The target is a bacterial ubiquinol-cytochrome C reductase iron-sulfur subunit.

Target sequence: MGLKTVVYFLPRPPKKVFVKAEELPPAGTLKVKEEFFMVRPSDGHLRILSRRCPHLGCTVNYSSGEDLFICPCHQSRFALTGAYLSGPAKKDLVKIKWEKVEGGIILEIPG

Starting antibody Fv, numbered sequentially along each chain: VH: QVQLVQSGAEVKKPGASVKVSCKASGYTFKSHIINWVRQAPRQGLEWMGMIDPTDGDTRYAQKFKDRVTMTRDTSTSTVYMELSSLRSEDTAVYYCAREEVLSRYVSTPVYWGQGTLVTVSS VL: DIVMTQTPLSLSVTPGQPASISCRSSESLLADDGGNFLYWYLHKPGQPPQLLIYLASNRFSGVPDRFSGSGSGTDFTLKISRVEAEDVGVYYCMQGKKIPRTFGGGTKVEIK

Co-folded model of the target and the binder:
């Protein structure tokens, strides 16, 4: 058991991400970013969900045909609220907190 | 099949509070937002607010913001709407309604509870 | 709040005849992506409201094809090509573009 094994298990620090106002989804739309979904229902309230599957950390995808988030690794399924529906994940997608700032929003992606 | 079953009718005096329950079944409780809508006698439908059952986050119509509280209990798959400082104009049938995604995550209430009559009289 | 205005307030229709209901909004319901966030509900006596039309013109599953919706922006219409006895109730338009969601005042449809 070397130092390499210890480094492998160290938590990654949370990081702050700025999203410009013009990059936010319009009401009634969804945008898929590298690490998170931005969901804005027709009523305009912004929901930001981690794309990291709670099972093994695979990147979860949006299925427009089913209007669900689906993990490609083991087919865990999540509602657009992020709620767990089925599959081995057994946990909801992480809801990422964000705050409004001048010119856009700042969100913190957990490590 | 999706069902929303509401608590029974209530008679209240002005100044009291009422708490209406809405028990969900036939689906994963946290998967859909729940709206509350009311209708006073001889009046139209009036949207009161909504609750996201994943974390209990709420949004209220400004008219009700100081008097309404919406909560949920995930262990019983039940949402609650509490309206305080009741007045005679709060006499209405109160509905819970499940939000449905219909097209490109466009959503609206589709599955409704049976309604709960709340009568406010002295 | 977006104000929704329906006309007429009531209709008395001979069975088999058409009916038309107008709904106007105080603001455009057209979204940047081209959708109109306008919905039609029917509230039958003793039942909860039921969805008929979403996004101004799409029939909800199970709704008969005698119901059709049209319009864009601020001006919308619901038509019933041949009114049947089961169509009796109060029809509401609703906007879903902004919080709070708001309903029109309703149009009562009766059979004469």
């Amino acid at each position: 058991m070397g130092l390499k094994t210890v480094v492998y298990f160290l938590p990654r620090p949370p990081k702050k991400v700025f999203v410009k106002a013009e990059e936010l989804p319009p009401a009634g739309t969804l945008k898929v970013k590298e690490e998170f979904f931005m969901v804005r229902p027709s009523d305009g309230h912004l929901r930001i969900l981690s794309r990291r599957c709670p099972h093994l950390g695979c990147t979860v995808n949006y299925s427009s045909g089913e209007d669900l988030f689906i993990c490609p690794c083991h087919q865990s399924r999540f509602a657009l609220t992020g709620a767990y529906l089925s599959g081995p994940a057994k946990k909801d997608l992480v809801k990422i907190k964000w705050e409004k700032v001048e010119g856009g929003i700042i969100l913190e992606i957990p490590g | 099949q999706v069902q929303l079953v509401q608590s029974g009718a209530e008679v209240k005096k002005p100044g009291a509070s009422v708490k209406v329950s809405c028990k969900a079944s036939g689906y994963t409780f946290k998967s859909h937002i729940i709206n509350w809508v009311r209708q006073a006698p001889r009046q139209g439908l009036e949207w009161m607010g909504m609750i996201d059952p994943t974390d209990g986050d709420t949004r209220y119509a400004q008219k009700f913001k100081d008097r309404v509280t919406m909560t949920r209990d995930t262990s019983t798959s039940t949402v609650y709407m509490e309206l305080s400082s009741l007045r005679s104009e709060d006499t209405a049938v109160y509905y819970c309604a499940r939000e449905e995604v219909l097209s490109r995550y466009v959503s609206t209430p589709v599955y409704w509870g049976q309604g709960t009559l709340v009568t406010v009289s002295s | 709040d977006i104000v929704m205005t329906q006309t007429p307030l009531s209709l008395s229709v001979t069975p088999g005849q058409p009916a038309s209901i107008s709904c106007r909004s105080s603001e455009s319901l057209l979204a940047d992506d081209g959708g109109n966030f306008l919905y039609w509900y029917l509230h039958k006596p003793g039942q909860p409201p039921q969805l008929l039309i979403y996004l101004a013109s799409n029939r909800f599953s199970g709704v008969p094809d005698r119901f059709s919706g049209s319009g864009s922006g601020t001006d919308f219409t619901l038509k019933i090509s041949r009114v049947e006895a089961e169509d009796v109730g109060v029809y509401y338009c609703m906007q879903g573009k902004k919080i709070p969601r708001t309903f029109g005042g309703g149009t009562k449809v009766e059979i004469k």

All structures here, and all verdicts on whether a mutation helps or harms binding, are computed rather than measured.

Trial 1. What does heavy-chain D55G/R59L, in CDR-H2, do to the starting design?

Result: Predicted binding is weaker. In the parent sequence, meaning the best design so far, heavy-chain Asp55 forms a salt bridge with target Lys95 and heavy-chain Arg59 rests against target His45. Glycine cannot supply the acidic group, and leucine is shorter than arginine and uncharged. The variant cannot be placed reliably on the target, so its contacts are unknown, and either mutation could be responsible. Neither is kept.

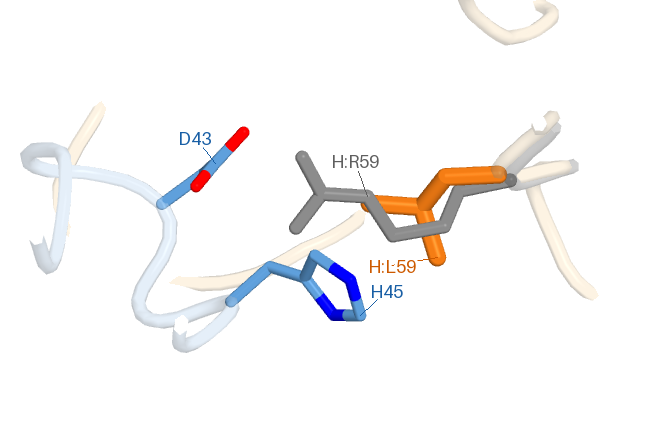
Heavy-chain R59L laid onto the parent pose near target Asp43 and His45, with the old side chain gray, the new one orange and target residues blue. Dashes in these pictures mark polar contacts in a single prediction; a bond that most other predictions lack is treated as absent in the text.

Trial 2. How does heavy-chain S31D/D52S compare with the parent sequence?

Result: It is predicted to bind worse and is set aside. Heavy-chain Asp52 in CDR-H2 pairs with target Arg47 and Lys95, while heavy-chain Ser31 in CDR-H1 grazes target Ala79, Thr81, Ala83 and Leu85. No dependable bound structure emerges for the variant. Removing a charge from beside basic residues and adding one beside a largely nonpolar patch could each be costly.

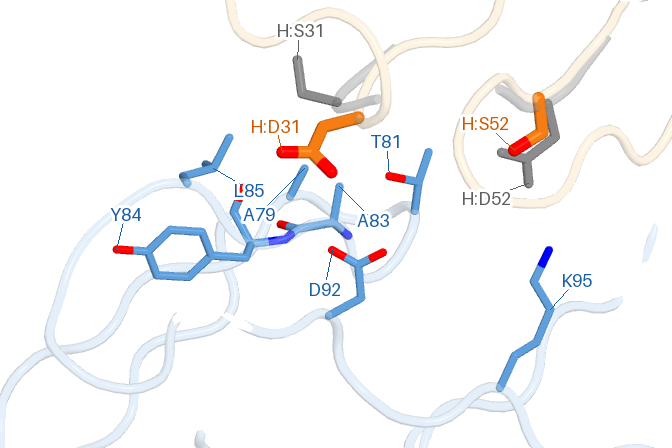
Heavy-chain S31D/D52S overlaid on the parent pose, with target Ala79, Thr81, Ala83, Leu85 and Lys95.

Trial 3. What happens with heavy-chain T54Q/R59W?

Result: The predicted effect is negative, and the parent sequence stands. Heavy-chain Thr54 lies against target Thr81 and Ala83, and heavy-chain Arg59 against target His45. Both replacements are bulkier and might crowd CDR-H2 against the target, but the variant's placement is too uncertain to show this.

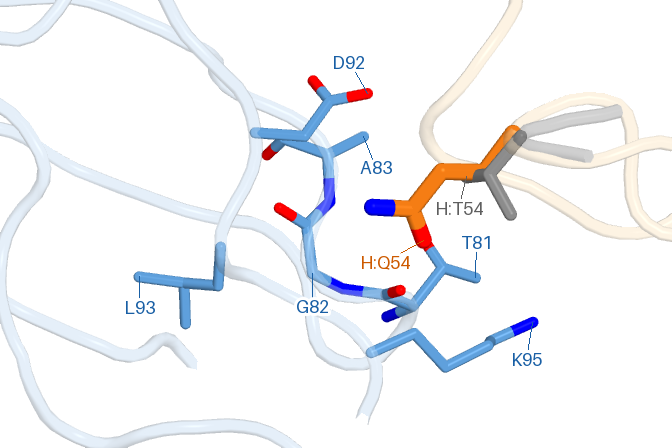
Heavy-chain T54Q superimposed on the parent pose, beside target Thr81, Ala83, Asp92 and Lys95.

Trial 4. What is the effect of heavy-chain R59P alone?

Result: This is a predicted loss, so arginine stays. Proline is unlikely to reach target His45 as arginine does, and it also restricts the backbone and removes an amide hydrogen. Without a trustworthy model of the complex, a lost contact cannot be told apart from a distorted backbone.

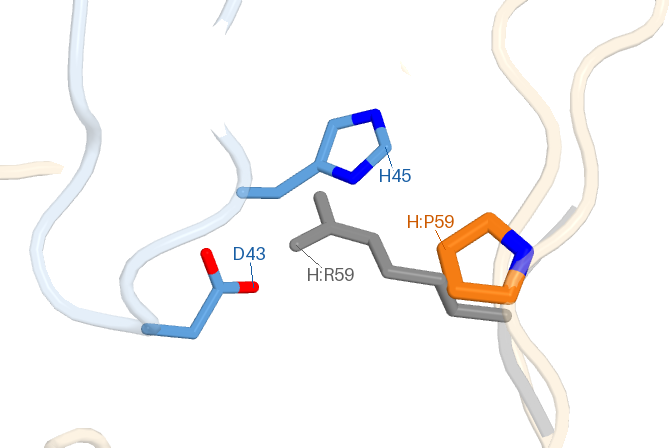
Heavy-chain R59P with target Asp43 and His45.

Trial 5. How does the design respond to heavy-chain S31A?

Result: Predicted binding is stronger, and S31A joins the parent sequence. Alanine brushes target Ala79, Thr81, Ala83 and Leu85 just as serine does, so the contacts do not explain the gain. One possibility is that this mostly nonpolar patch suits a methyl group better than a hydroxyl, which is costly to withdraw from water without a hydrogen-bond partner.

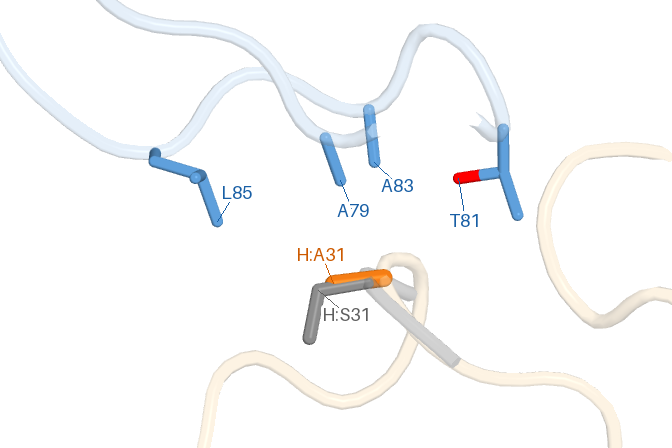
Heavy-chain S31A beside target Ala79, Thr81, Ala83 and Leu85.

Trial 6. What follows from light-chain G96K/I99K in CDR-L3?

Result: The variant is predicted to bind far worse and is dropped. In the parent sequence, the backbone of light-chain Gly96 hydrogen-bonds to target Ser42, and light-chain Ile99 leans on target Asp43. Lysine might seem a natural partner for that aspartate, yet the variant finds no convincing position on the target. Two long, charged side chains may be hard to accommodate here, though their separate effects are unknown.

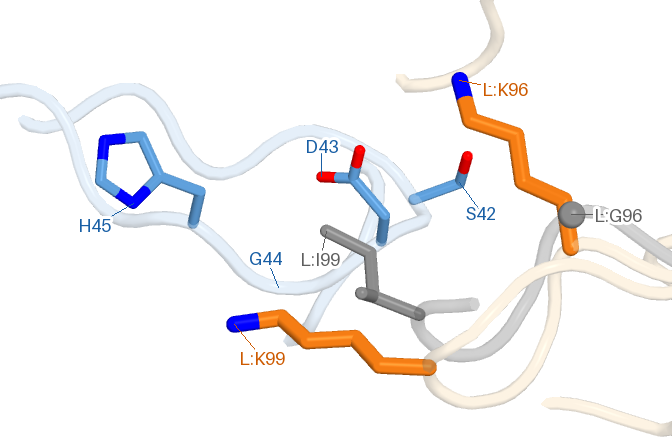
Light-chain G96K/I99K laid onto the parent pose, with target Ser42, Asp43, Gly44 and His45.

Trial 7. What does heavy-chain Y105A do in CDR-H3?

Result: It brings a large predicted gain and is carried forward. Heavy-chain Tyr105 lies against target Gly28, Thr29 and Leu30. Alanine gives up Leu30, keeps the other contacts and forms a backbone-to-backbone hydrogen bond with Gly28. Neighboring heavy-chain Val106 now settles against Gly28 too. A glycine leaves the target backbone open to close approach, and removing the aromatic ring probably lets the loop take advantage of this.

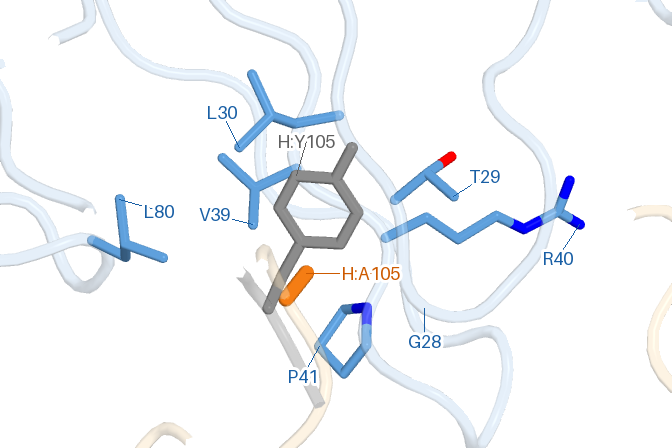
Heavy-chain Y105A among target Gly28, Thr29, Leu30, Val39 and Leu80.

Trial 8. How does heavy-chain A105L fare at the same position?

Result: Predicted binding is much weaker, so alanine remains. Leucine touches target Leu30, Val39 and Leu80 as well as Gly28 and Thr29, and light-chain Asp32 comes against target Pro26. However, the backbone hydrogen bond from position 105 moves from target Gly28 to Ser42. Heavy-chain Val106 loses its packing against Gly28, and light-chain Gly96 loses its bond to Ser42. Together with the tyrosine result, this suggests that bulk here disturbs a close backbone fit that is worth more than extra side-chain contact.

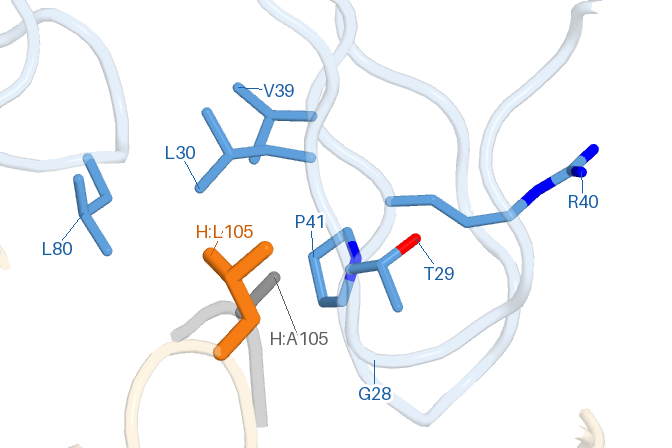
Heavy-chain A105L among target Gly28, Thr29, Leu30, Val39 and Leu80.

Trial 9. What comes of heavy-chain D55W?

Result: Predicted binding is about the same, and the parent sequence keeps aspartate. The salt bridge from heavy-chain Asp55 to target Lys95 disappears, but tryptophan lies against that lysine and hydrogen-bonds to the backbone of target Thr81. Meanwhile, heavy-chain Asp57 takes up a salt bridge with Lys95. These new interactions plausibly offset the old one.

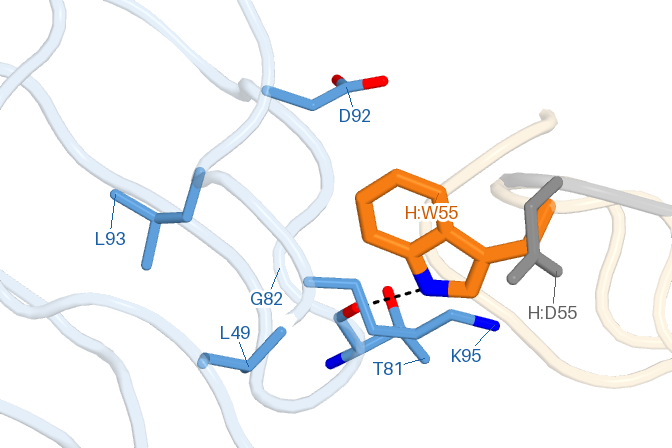
Heavy-chain D55W near target Thr81, Asp92 and Lys95.

Trial 10. What is the combined effect of heavy-chain S103R/light-chain G96N?

Result: The predicted effect is positive, and both mutations enter the parent sequence. Light-chain Asn96 retains the backbone hydrogen bond that glycine makes to target Ser42, adds a side-chain bond to the same serine, and bonds backbone to backbone with target Asp43. Heavy-chain Arg103 in CDR-H3 only skims target Gly28 and Asp67, as serine does, but the backbone of adjacent heavy-chain Arg104 gains a hydrogen bond to Asp67. Better polar pairing in either loop could account for the gain, and the trial does not separate them.

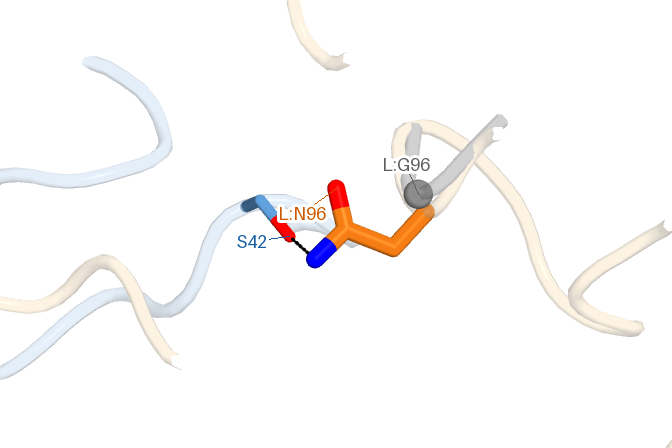
Light-chain G96N with target Ser42.

Trial 11. How does light-chain I99S compare?

Result: The predicted effect is roughly neutral, and isoleucine is retained. Light-chain Ile99 sits against target Asp43, whereas the smaller serine hardly reaches it. Contact between a hydrocarbon side chain and a charged residue apparently contributes little here.

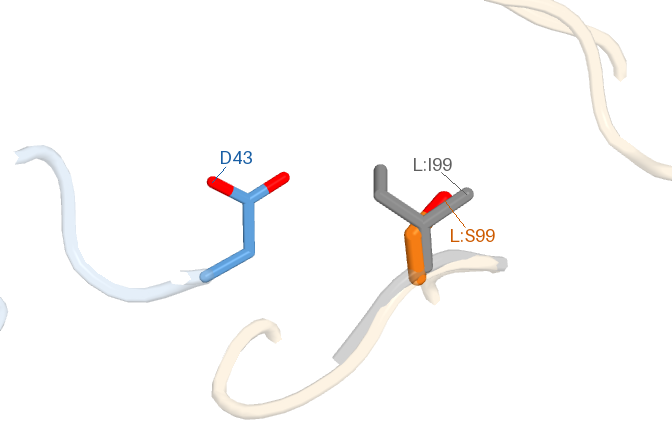
Light-chain I99S beside target Asp43.

Trial 12. What happens with heavy-chain R103K?

Result: Predicted binding hardly changes, so arginine stays. Lysine preserves both the positive charge and the glancing contact with target Gly28 and Asp67, which fits a conservative exchange at the edge of the interface. Elsewhere, heavy-chain Arg59 gains a hydrogen bond to target His45 without any evident net benefit.

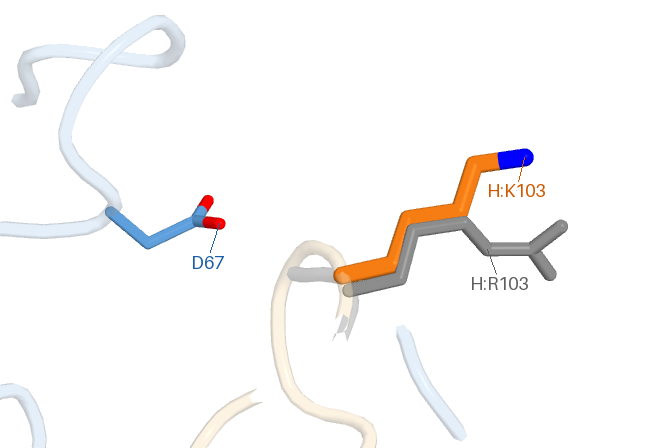
Heavy-chain R103K near target Asp67.

Trial 13. Where does heavy-chain R59H/light-chain N96L leave the design?

Result: It is predicted to bind about as well as the parent sequence, which is unchanged. By this stage heavy-chain Arg59 has a salt bridge to target Asp43 besides its contact with target His45. Histidine loses the bridge but stays against His45 and hydrogen-bonds to it, while light-chain Arg101 pairs with Asp43. Light-chain Leu96 keeps the backbone bond to target Ser42 and loses asparagine's additional bonds. Gains and losses may cancel, or those additional bonds may matter little. Since leucine fits, size at position 96 alone is unlikely to explain trial 6.

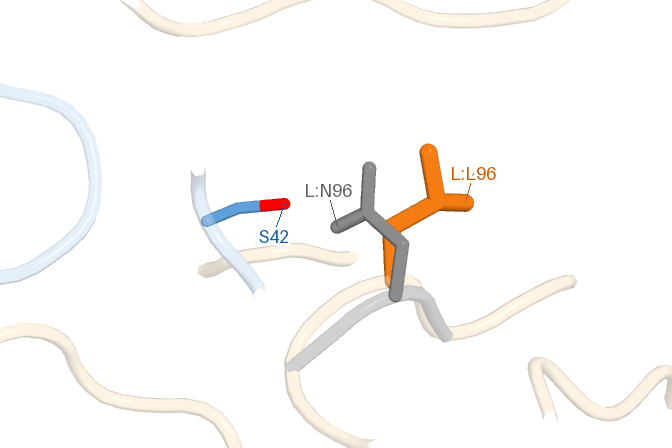
Light-chain N96L with target Ser42.

Trial 14. What does heavy-chain V106N do?

Result: There is a predicted loss, and valine is kept. Heavy-chain Val106 rests on target Gly28, while asparagine makes only marginal contact. Valine's branched, nonpolar side chain probably covers this stretch of backbone better than an amide that favors water.

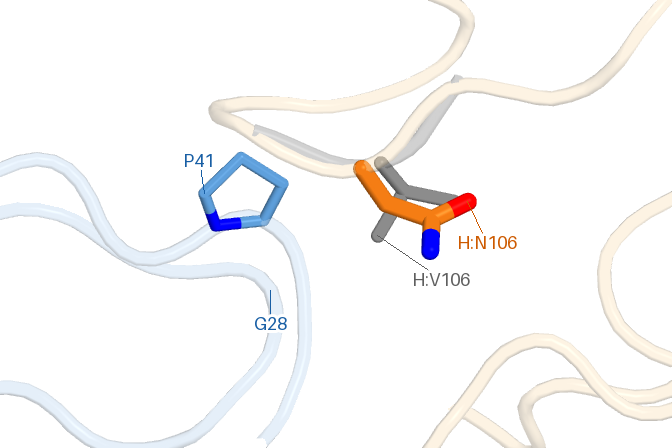
Heavy-chain V106N near target Gly28 and Pro41.

Trial 15. How does the design respond to heavy-chain R104N/V106T?

Result: Predicted binding is weaker, and neither mutation is adopted. Heavy-chain Asn104 lacks the backbone hydrogen bond that arginine makes to target Asp67, and only brushes target Gly28, Tyr62, Asp67 and Leu80. Heavy-chain Thr106, similar in shape to valine, still lies against Gly28, and light-chain Asp32 gains contact with target Pro26. The cost could come from the missing bond, from added polarity at position 106, or from both.

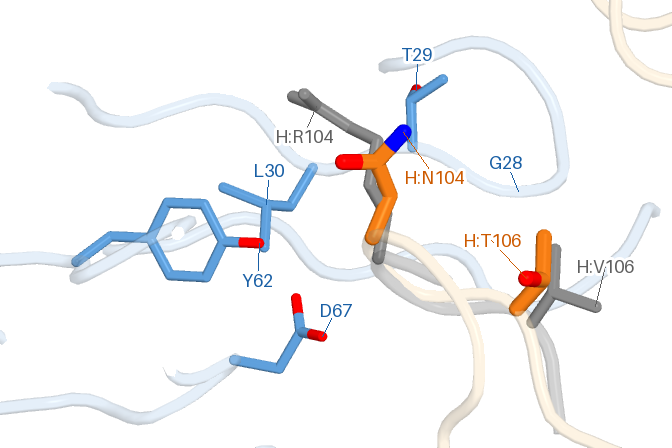
Heavy-chain R104N/V106T with target Gly28, Thr29, Leu30, Tyr62 and Asp67.

The best design overall is the one from trial 10, carrying heavy-chain S31A/S103R/Y105A and light-chain G96N. It is predicted to bind far better than the start, and its interface is modelled with confidence.

Final sequence: VH: QVQLVQSGAEVKKPGASVKVSCKASGYTFKAHIINWVRQAPRQGLEWMGMIDPTDGDTRYAQKFKDRVTMTRDTSTSTVYMELSSLRSEDTAVYYCAREEVLRRAVSTPVYWGQGTLVTVSS VL: DIVMTQTPLSLSVTPGQPASISCRSSESLLADDGGNFLYWYLHKPGQPPQLLIYLASNRFSGVPDRFSGSGSGTDFTLKISRVEAEDVGVYYCMQNKKIPRTFGGGTKVEIK

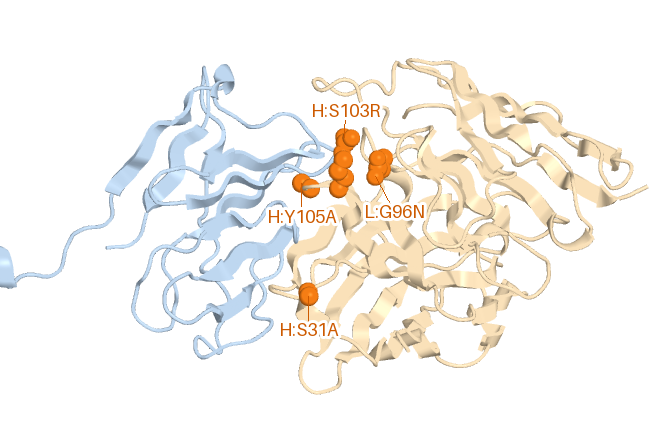
The whole final complex, with the target pale blue, the binder pale orange and the side chains that differ from the start as orange spheres.

Against this target, the predictions most clearly favor a CDR-H3 that fits closely against target Gly28 and Thr29. That means a small residue, alanine, at heavy-chain 105 and a compact nonpolar one, valine, at 106. In the best design, heavy-chain Val101 also lies against target Asp67 and Leu80, and the backbone of heavy-chain Arg104 bonds to Asp67. Arginine and lysine serve about equally at heavy-chain 103.

Around target Thr81 and Leu85, the predictions prefer alanine to serine at heavy-chain 31, with heavy-chain Thr28 against Leu85 and Thr54 hydrogen-bonded to Thr81. Complementary charges lie alongside: heavy-chain Lys30 meets target Asp92, and heavy-chain Asp55 meets target Lys95, although tryptophan is tolerated at 55. The target loop bearing Ser42, Asp43 and His45 is met by heavy-chain Arg59, light-chain Asn96 and light-chain Phe37. Histidine and leucine together can replace the first two, and light-chain 99 accepts isoleucine or serine.

The predictions argue against bulk at heavy-chain 105, asparagine at heavy-chain 106, proline at heavy-chain 59 and paired lysines at light-chain 96 and 99. They also disfavor heavy-chain D55G/R59L, S31D/D52S, T54Q/R59W and R104N/V106T, each judged only as a pair.